A tryptophan supplied the only aromatic side chain in the binding site on RelE, an addiction module toxin from Brevundimonas. Around it lay a helical surface of aliphatic and charged residues, bordered by a strand.

Target sequence: MKVVLTRLAESDLAQSGDWIARDNPRAAGRGIESALTECESLSANAERYPRIGFADLRKRPFGDYVIFYRVTDRVEIIRVLHAARDWASLLGDAQ

Starting minibinder, 88 residues: MPGETVDVKTFRHGFRLFMANIPMFRAVFADVLTRDPEDEDELDRVLLEVIKEKSAEAGAGFDDDDHTAAHRAALPFARRAWRQKLAQ

Computed backbone of the complex, before any changes:
Amino acid sequence: MKVVLTRLAESDLAQSGDWIARDNPRAAGRGIESALTECESLSANAERYPRIGFADLRKRPFGDYVIFYRVTDRVEIIRVLHAARDWASLLGDAQ
Amino acid sequence: MPGETVDVKTFRHGFRLFMANIPMFRAVFADVLTRDPEDEDELDRVLLEVIKEKSAEAGAGFDDDDHTAAHRAALPFARRAWRQKLAQ
């Protein structure tokens, strides 16, 4: 099953990468690369993780992040957000 | 437009190139911002041009697929830097 990143997911990864000018960009970059590897692994395991009860979204916790995705004819990665964030607000719940 | 997606394999390949060449990509971003693109379409086009220029100057050995992947992976980072500059 093909796995794609949405524009919002790309933006989430870029926000994580604001550290690029920091003292150890390689260590921080390994975190993003690991998140991308986990996103890609959903090609085989997409229905393993629970739905979150709206918009046919599922969540996959991964280290300090949570991957939000849905399964259509492909796996669509919607957001990649830090686990401490208020993801319900960021997913566009009525506020 | 729900059609703006990228294959995760392509993005991951480009991101690896990005991480292997951080000094070069810092120079790419600085150059792109100096050109003061007017909108996201111009930013997109200029980013690819500068990647090709800087990778050739650095002798990075990028083929056409590498240029495409690196461009796609760098684009959200370039958009973010560009928007931050505009907000100043």

All structures and binding changes here were computed rather than measured, with each outcome reflecting how a structure prediction model rated that variant's interface.

In the starting design, the first lead, binder Glu4, Val6 and Val8 made backbone hydrogen bonds along target residues 3 to 7. Binder helix 1 laid Phe11 and Phe15 against the target's helices, with further contacts coming mainly from helices 2 and 4.

The first mutant combined p.Val8Trp and p.Met19Tyr in helix 1, and computed binding fell sharply. Trp8 kept the valine's contacts and also reached target Leu36 and Cys39, while Tyr19 stayed against target Gly29 but lost Arg26. Binder Val6, Lys9 and Arg12 each lost some packing, suggesting that added bulk disturbed the fit, although neither mutation could be blamed alone.

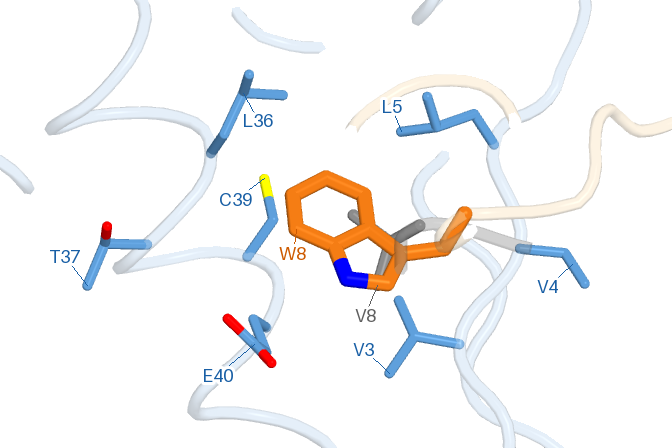
The p.Val8Trp site, with the old side chain in gray, the new one in orange, and target residues including Val3, Leu5, Leu36 and Glu40 in blue. In every panel, a dashed line is a polar contact in that particular model; a bond that most other predictions lack is treated as absent in the text.

With p.Glu40Gln in helix 3 and p.Arg79Trp in helix 4, predicted binding was essentially unchanged. The former removed a salt bridge to target Arg7, and the latter removed a positive charge near that same arginine, so the effects may have cancelled. Trp79 found no stable partner, and binder Arg80 lost its salt bridge to target Asp18. Neither mutation was kept.

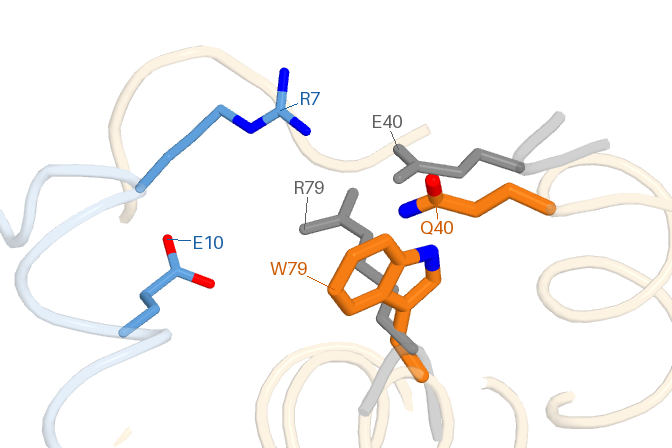
Mutations p.Arg79Trp and p.Glu40Gln with target Arg7 and Glu10.

The mutant carrying p.Phe11Arg and p.Phe77Ser underperformed the starting design in silico. Arg11 still lay against target Leu5 and Leu36 but lost the ring's contact with Glu10. In helix 4, Phe77 had covered target Ala14, Gly17 and Ile32, whereas serine only grazed Ala14. Lost hydrophobic surface at either or both positions was the likely cost.

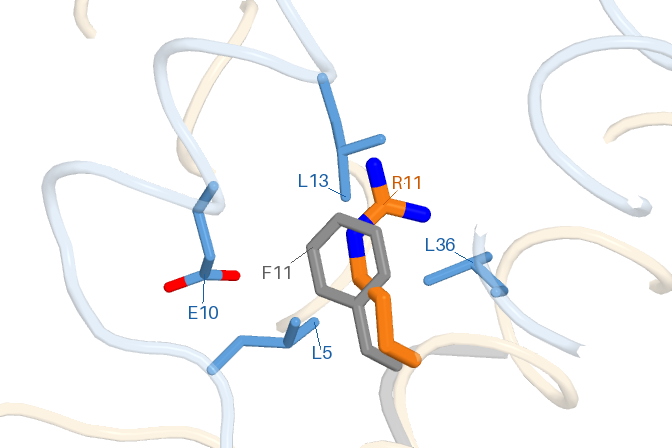
Mutation p.Phe11Arg with target Leu5, Glu10, Leu13 and Leu36.

In the binder's N-terminal loop, p.Val6Thr improved predicted binding. Threonine preserved the backbone hydrogen bond to target Leu5 and traded valine's packing against Leu5 and Glu10 for a hydrogen bond to Glu10. A hydroxyl on a side chain of similar shape probably suited that carboxylate better. Elsewhere, binder Arg72 lost its salt bridge to the same glutamate, and binder Met19 gained a backbone hydrogen bond to target Arg26. This mutant became the current lead.

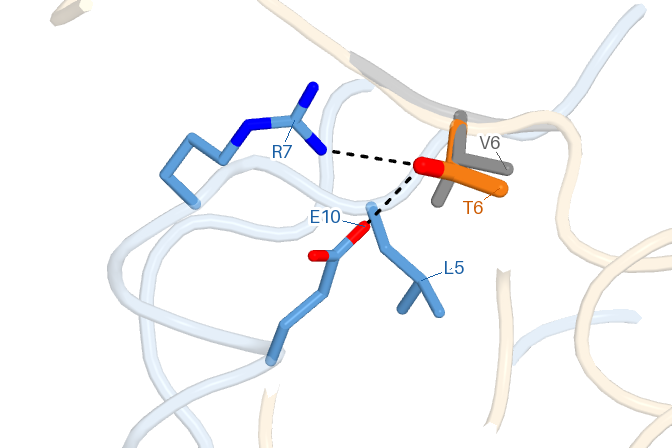
Mutation p.Val6Thr with target Leu5, Arg7 and Glu10.

At the same position, p.Thr6Met sent computed binding down. The backbone bond to target Leu5 survived, but the hydrogen bond to Glu10 did not, and binder Phe11 shifted from target Glu10 to Leu13. That supported the idea that the hydroxyl mattered, and Thr6 stayed.

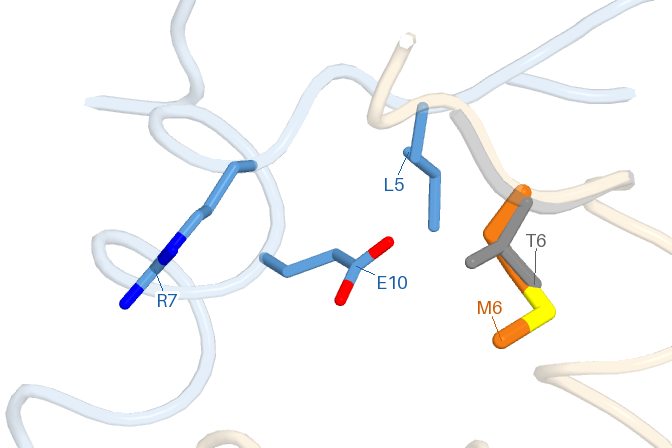
Mutation p.Thr6Met with target Leu5, Arg7 and Glu10.

Pairing p.Phe11Tyr with p.Ile22Val reduced predicted binding. Tyr11 retained the phenylalanine's contacts and added target Leu13, while the shorter Val22 in helix 2 touched target Ile20 instead of Pro25. A hydroxyl among leucines could have been costly, but the contacts did not settle the cause.

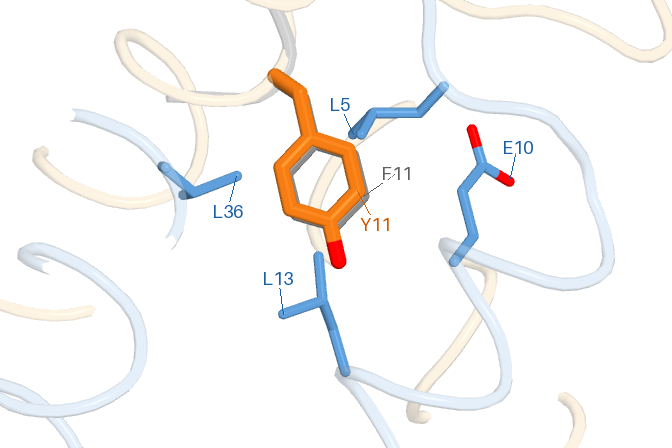
Mutation p.Phe11Tyr with target Leu5, Glu10, Leu13 and Leu36.

The p.Phe15His mutant ran level with the current lead in silico and was not adopted. Histidine occupied the same patch of target Trp19, Gly29, Ile32, Glu33 and Leu36, adding a hydrogen bond to the Gly29 backbone. A more polar ring was apparently acceptable so long as it covered this surface.

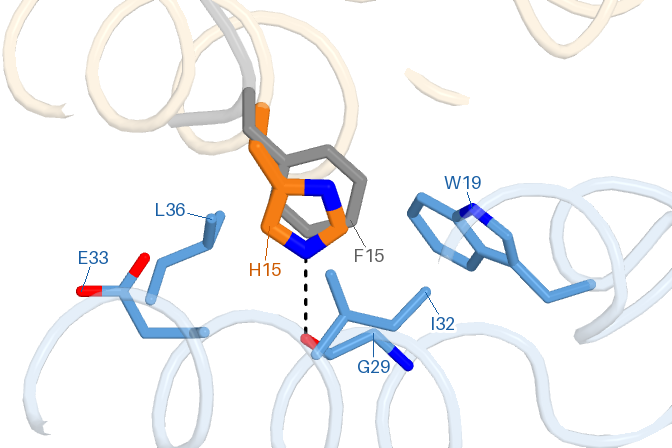
Mutation p.Phe15His with target Trp19, Gly29, Ile32, Glu33 and Leu36.

After p.Val8Leu, computed binding held steady. Leucine maintained the backbone bond to target Val3 and the packing against Val3, Leu5 and Glu40, and it extended to Cys39, while binder Lys9 lost touch with target Glu40. There seemed to be room for a slightly larger aliphatic residue but no reward, so valine remained.

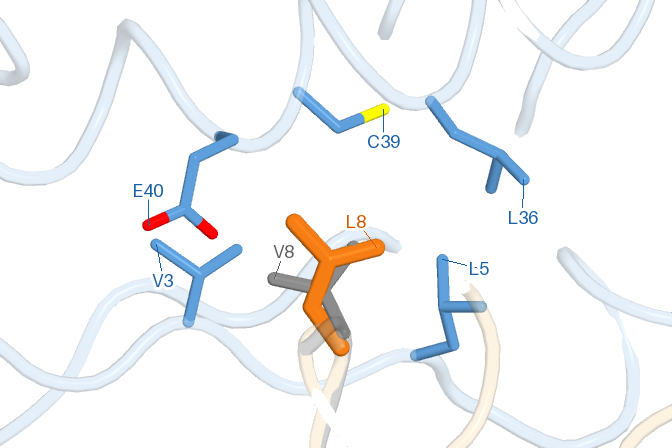
Mutation p.Val8Leu with target Val3, Leu5, Cys39 and Glu40.

With p.Phe15Lys, predicted binding was greatly reduced. Of the broad target patch under the ring, lysine contacted only Ile32, and binder Met19 lost its backbone bond to target Arg26. Unlike histidine, a flexible, charged chain presumably could not replace a flat ring on this largely nonpolar surface.

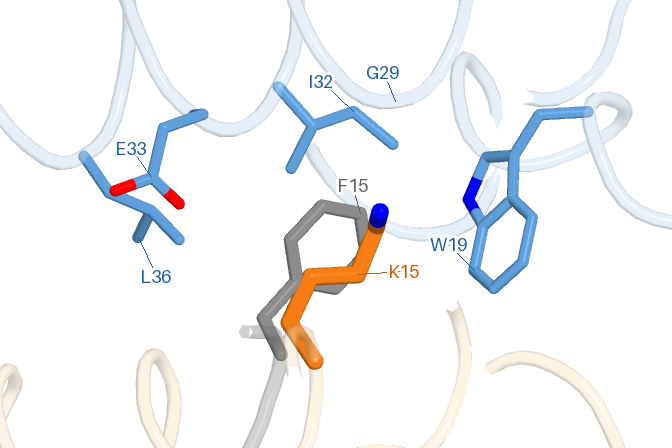
Mutation p.Phe15Lys with target Trp19, Gly29, Ile32, Glu33 and Leu36.

In helix 2, p.Phe29Glu made no appreciable difference to computed binding. The phenylalanine had rested against target Ile20, which glutamate scarcely reached, so this contact appeared dispensable. The current lead kept Phe29.

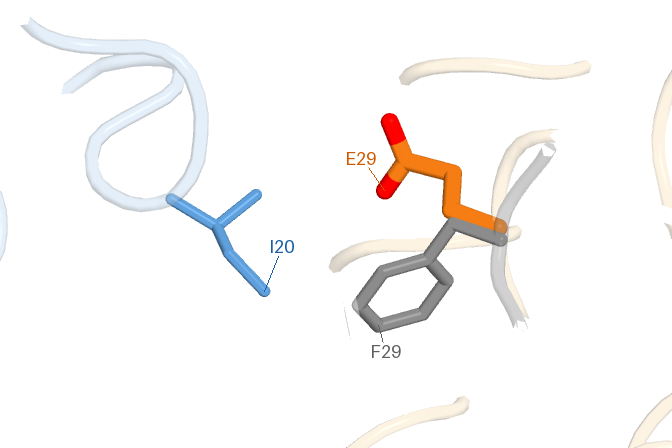
Mutation p.Phe29Glu with target Ile20.

Together, p.Arg16Glu and p.Phe29Asp lowered computed binding. Arg16 in helix 1 had only brushed target Glu33, but its replacement set a negative charge beside that carboxylate. Asp29 lost target Ile20, and binder Phe15 lost target Leu36. Since position 29 had tolerated glutamate, repulsion at position 16 was the more plausible cause, though it was not tested alone.

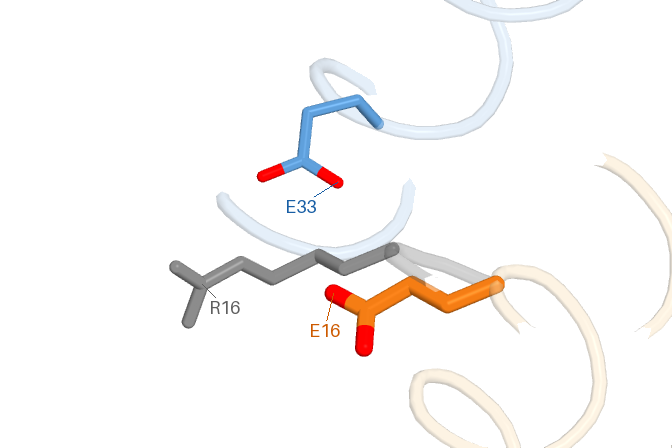
Mutation p.Arg16Glu with target Glu33.

The loop mutation p.Thr5Val left predicted binding unchanged and was set aside. Valine lay along target Val4 and Leu5, as threonine had, and also met target Thr6. Either small branched side chain seemed to serve here.

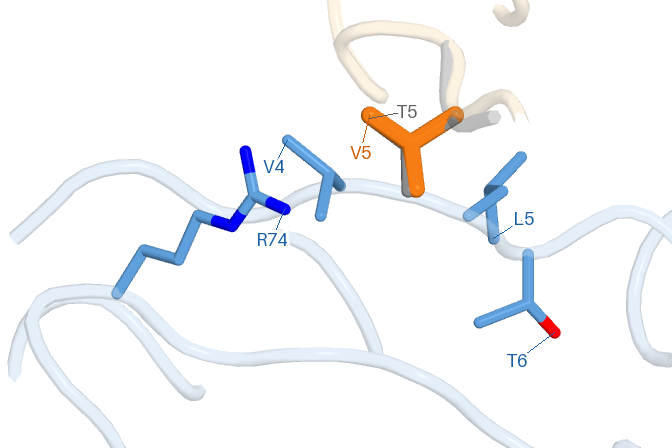
Mutation p.Thr5Val with target Val4, Leu5, Thr6 and Arg74.

Next door, p.Glu4Phe roughly matched the current lead in silico. The salt bridge to target Arg7 gave way to glancing contacts, while binder Arg79 came to rest against that arginine. The bridge may have been worth little, or the new packing may have offset its loss. Glu4 was retained.

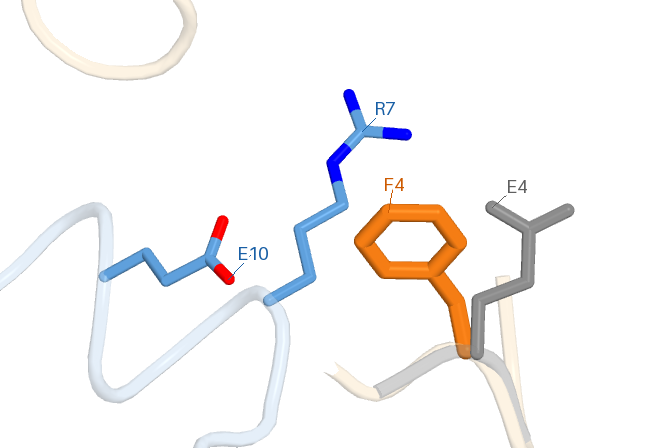
Mutation p.Glu4Phe with target Arg7 and Glu10.

When p.Phe11Tyr was combined with p.Phe15Leu, computed binding went down. Tyr11 again added target Leu13, but Leu15 held only target Ile32 and Glu33, giving up Trp19, Gly29 and Leu36. The smaller footprint fitted a preference for a ring at position 15, although the tyrosine could also have contributed.

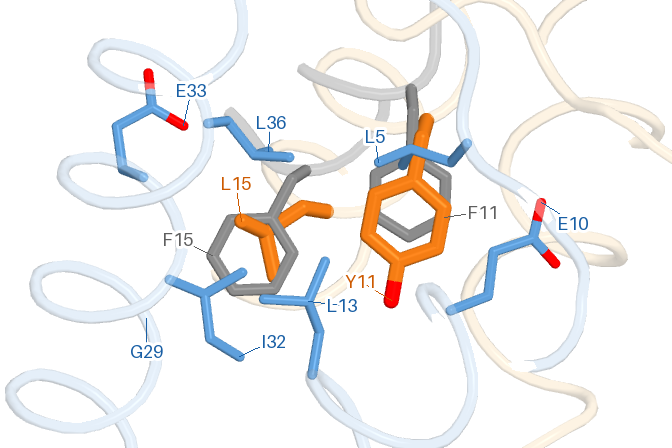
Mutations p.Phe15Leu and p.Phe11Tyr with target Leu5, Leu13, Gly29, Ile32, Glu33 and Leu36.

Also in helix 1, p.Arg12His outperformed the current lead in silico and was carried forward. Arginine had formed salt bridges to target Glu33 and Glu40 and a hydrogen bond to Thr37. Histidine gave these up but stayed against target Glu33, Leu36 and Thr37, and it both packed and hydrogen-bonded with target Glu40. Binder Phe11 also gained target Leu13, while binder Lys9 lost target Glu40. The fit of a compact polar ring may have outweighed charge pairing by a long, mobile chain.

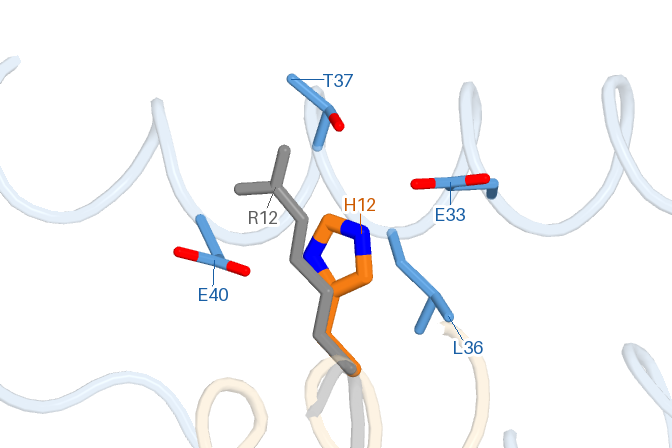
Mutation p.Arg12His with target Glu33, Leu36, Thr37 and Glu40.

On this background, p.Arg26Tyr in helix 2 left computed binding about where it was. Hydrogen bonds to the backbone of target Ile20 and Arg22 disappeared, and the tyrosine lay against target Trp19 and Ile20. Binder Phe15 and Met19 both lost that tryptophan, so the exchange seemed to bring no net gain. It was not kept.

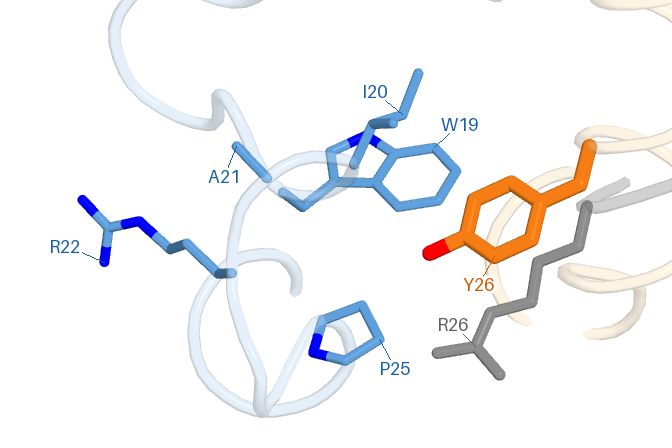
Mutation p.Arg26Tyr with target Trp19, Ile20, Arg22 and Pro25.

The combination of p.Met1Ser and p.Phe18Met improved predicted binding, and both were kept. The N-terminal methionine had only skimmed target Arg7, and serine made no lasting contact. In helix 1, Met18 lay against target Trp19 as phenylalanine had, while binder Ile22 gained target Ile20 and binder Met19 lost its packing against target Arg26. A flexible side chain may have let the helices settle around the tryptophan, but the contacts gave no clear explanation, and neither mutation was isolated.

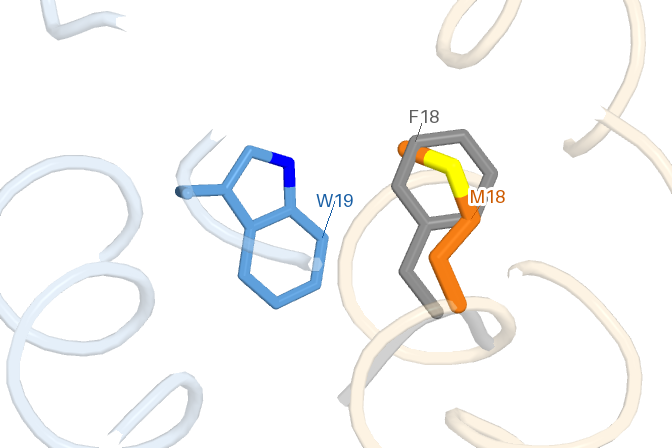
Mutation p.Phe18Met with target Trp19.

That mutant was the best overall. It carried p.Met1Ser, p.Val6Thr, p.Arg12His and p.Phe18Met, far outperformed the starting design in silico, and had a confidently predicted interface.

Final sequence: SPGETTDVKTFHHGFRLMMANIPMFRAVFADVLTRDPEDEDELDRVLLEVIKEKSAEAGAGFDDDDHTAAHRAALPFARRAWRQKLAQ

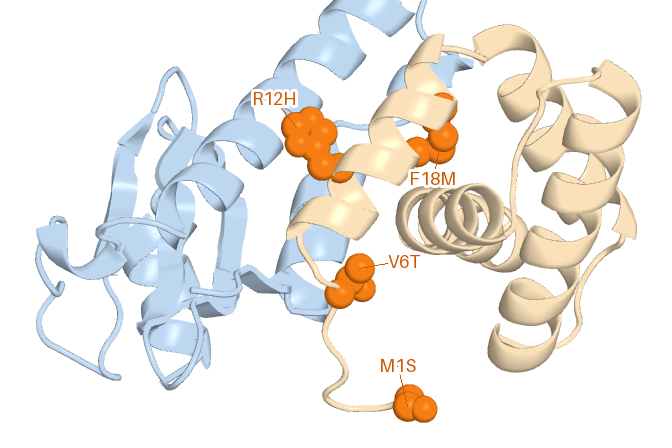
The final complex, with the target in pale blue, the binder in pale orange, and side chains that differ from the start as orange spheres.

Taken together, the predictions favored a binder that paired its backbone with target Val3 and Leu5, with threonine at position 6 to hydrogen-bond to target Glu10 and a modest aliphatic residue at 8. Over the target's helices, they favored a flat ring at binder position 15, either phenylalanine or histidine, and histidine over arginine at 12, between target Glu33 and Glu40. The best design also kept phenylalanines at 11 and 77 and gathered Met18, Met19 and Ile22 around target Trp19, though these positions were varied only in double mutants. Binder positions 4, 5, 26 and 29 were more forgiving. The predictions argued most directly against lysine at 15 and methionine at 6. With less certainty about the individual mutations, they also disfavored bulky aromatics at 8 and 19 together, more polar replacements at 11 and 77, and an acidic side chain facing target Glu33.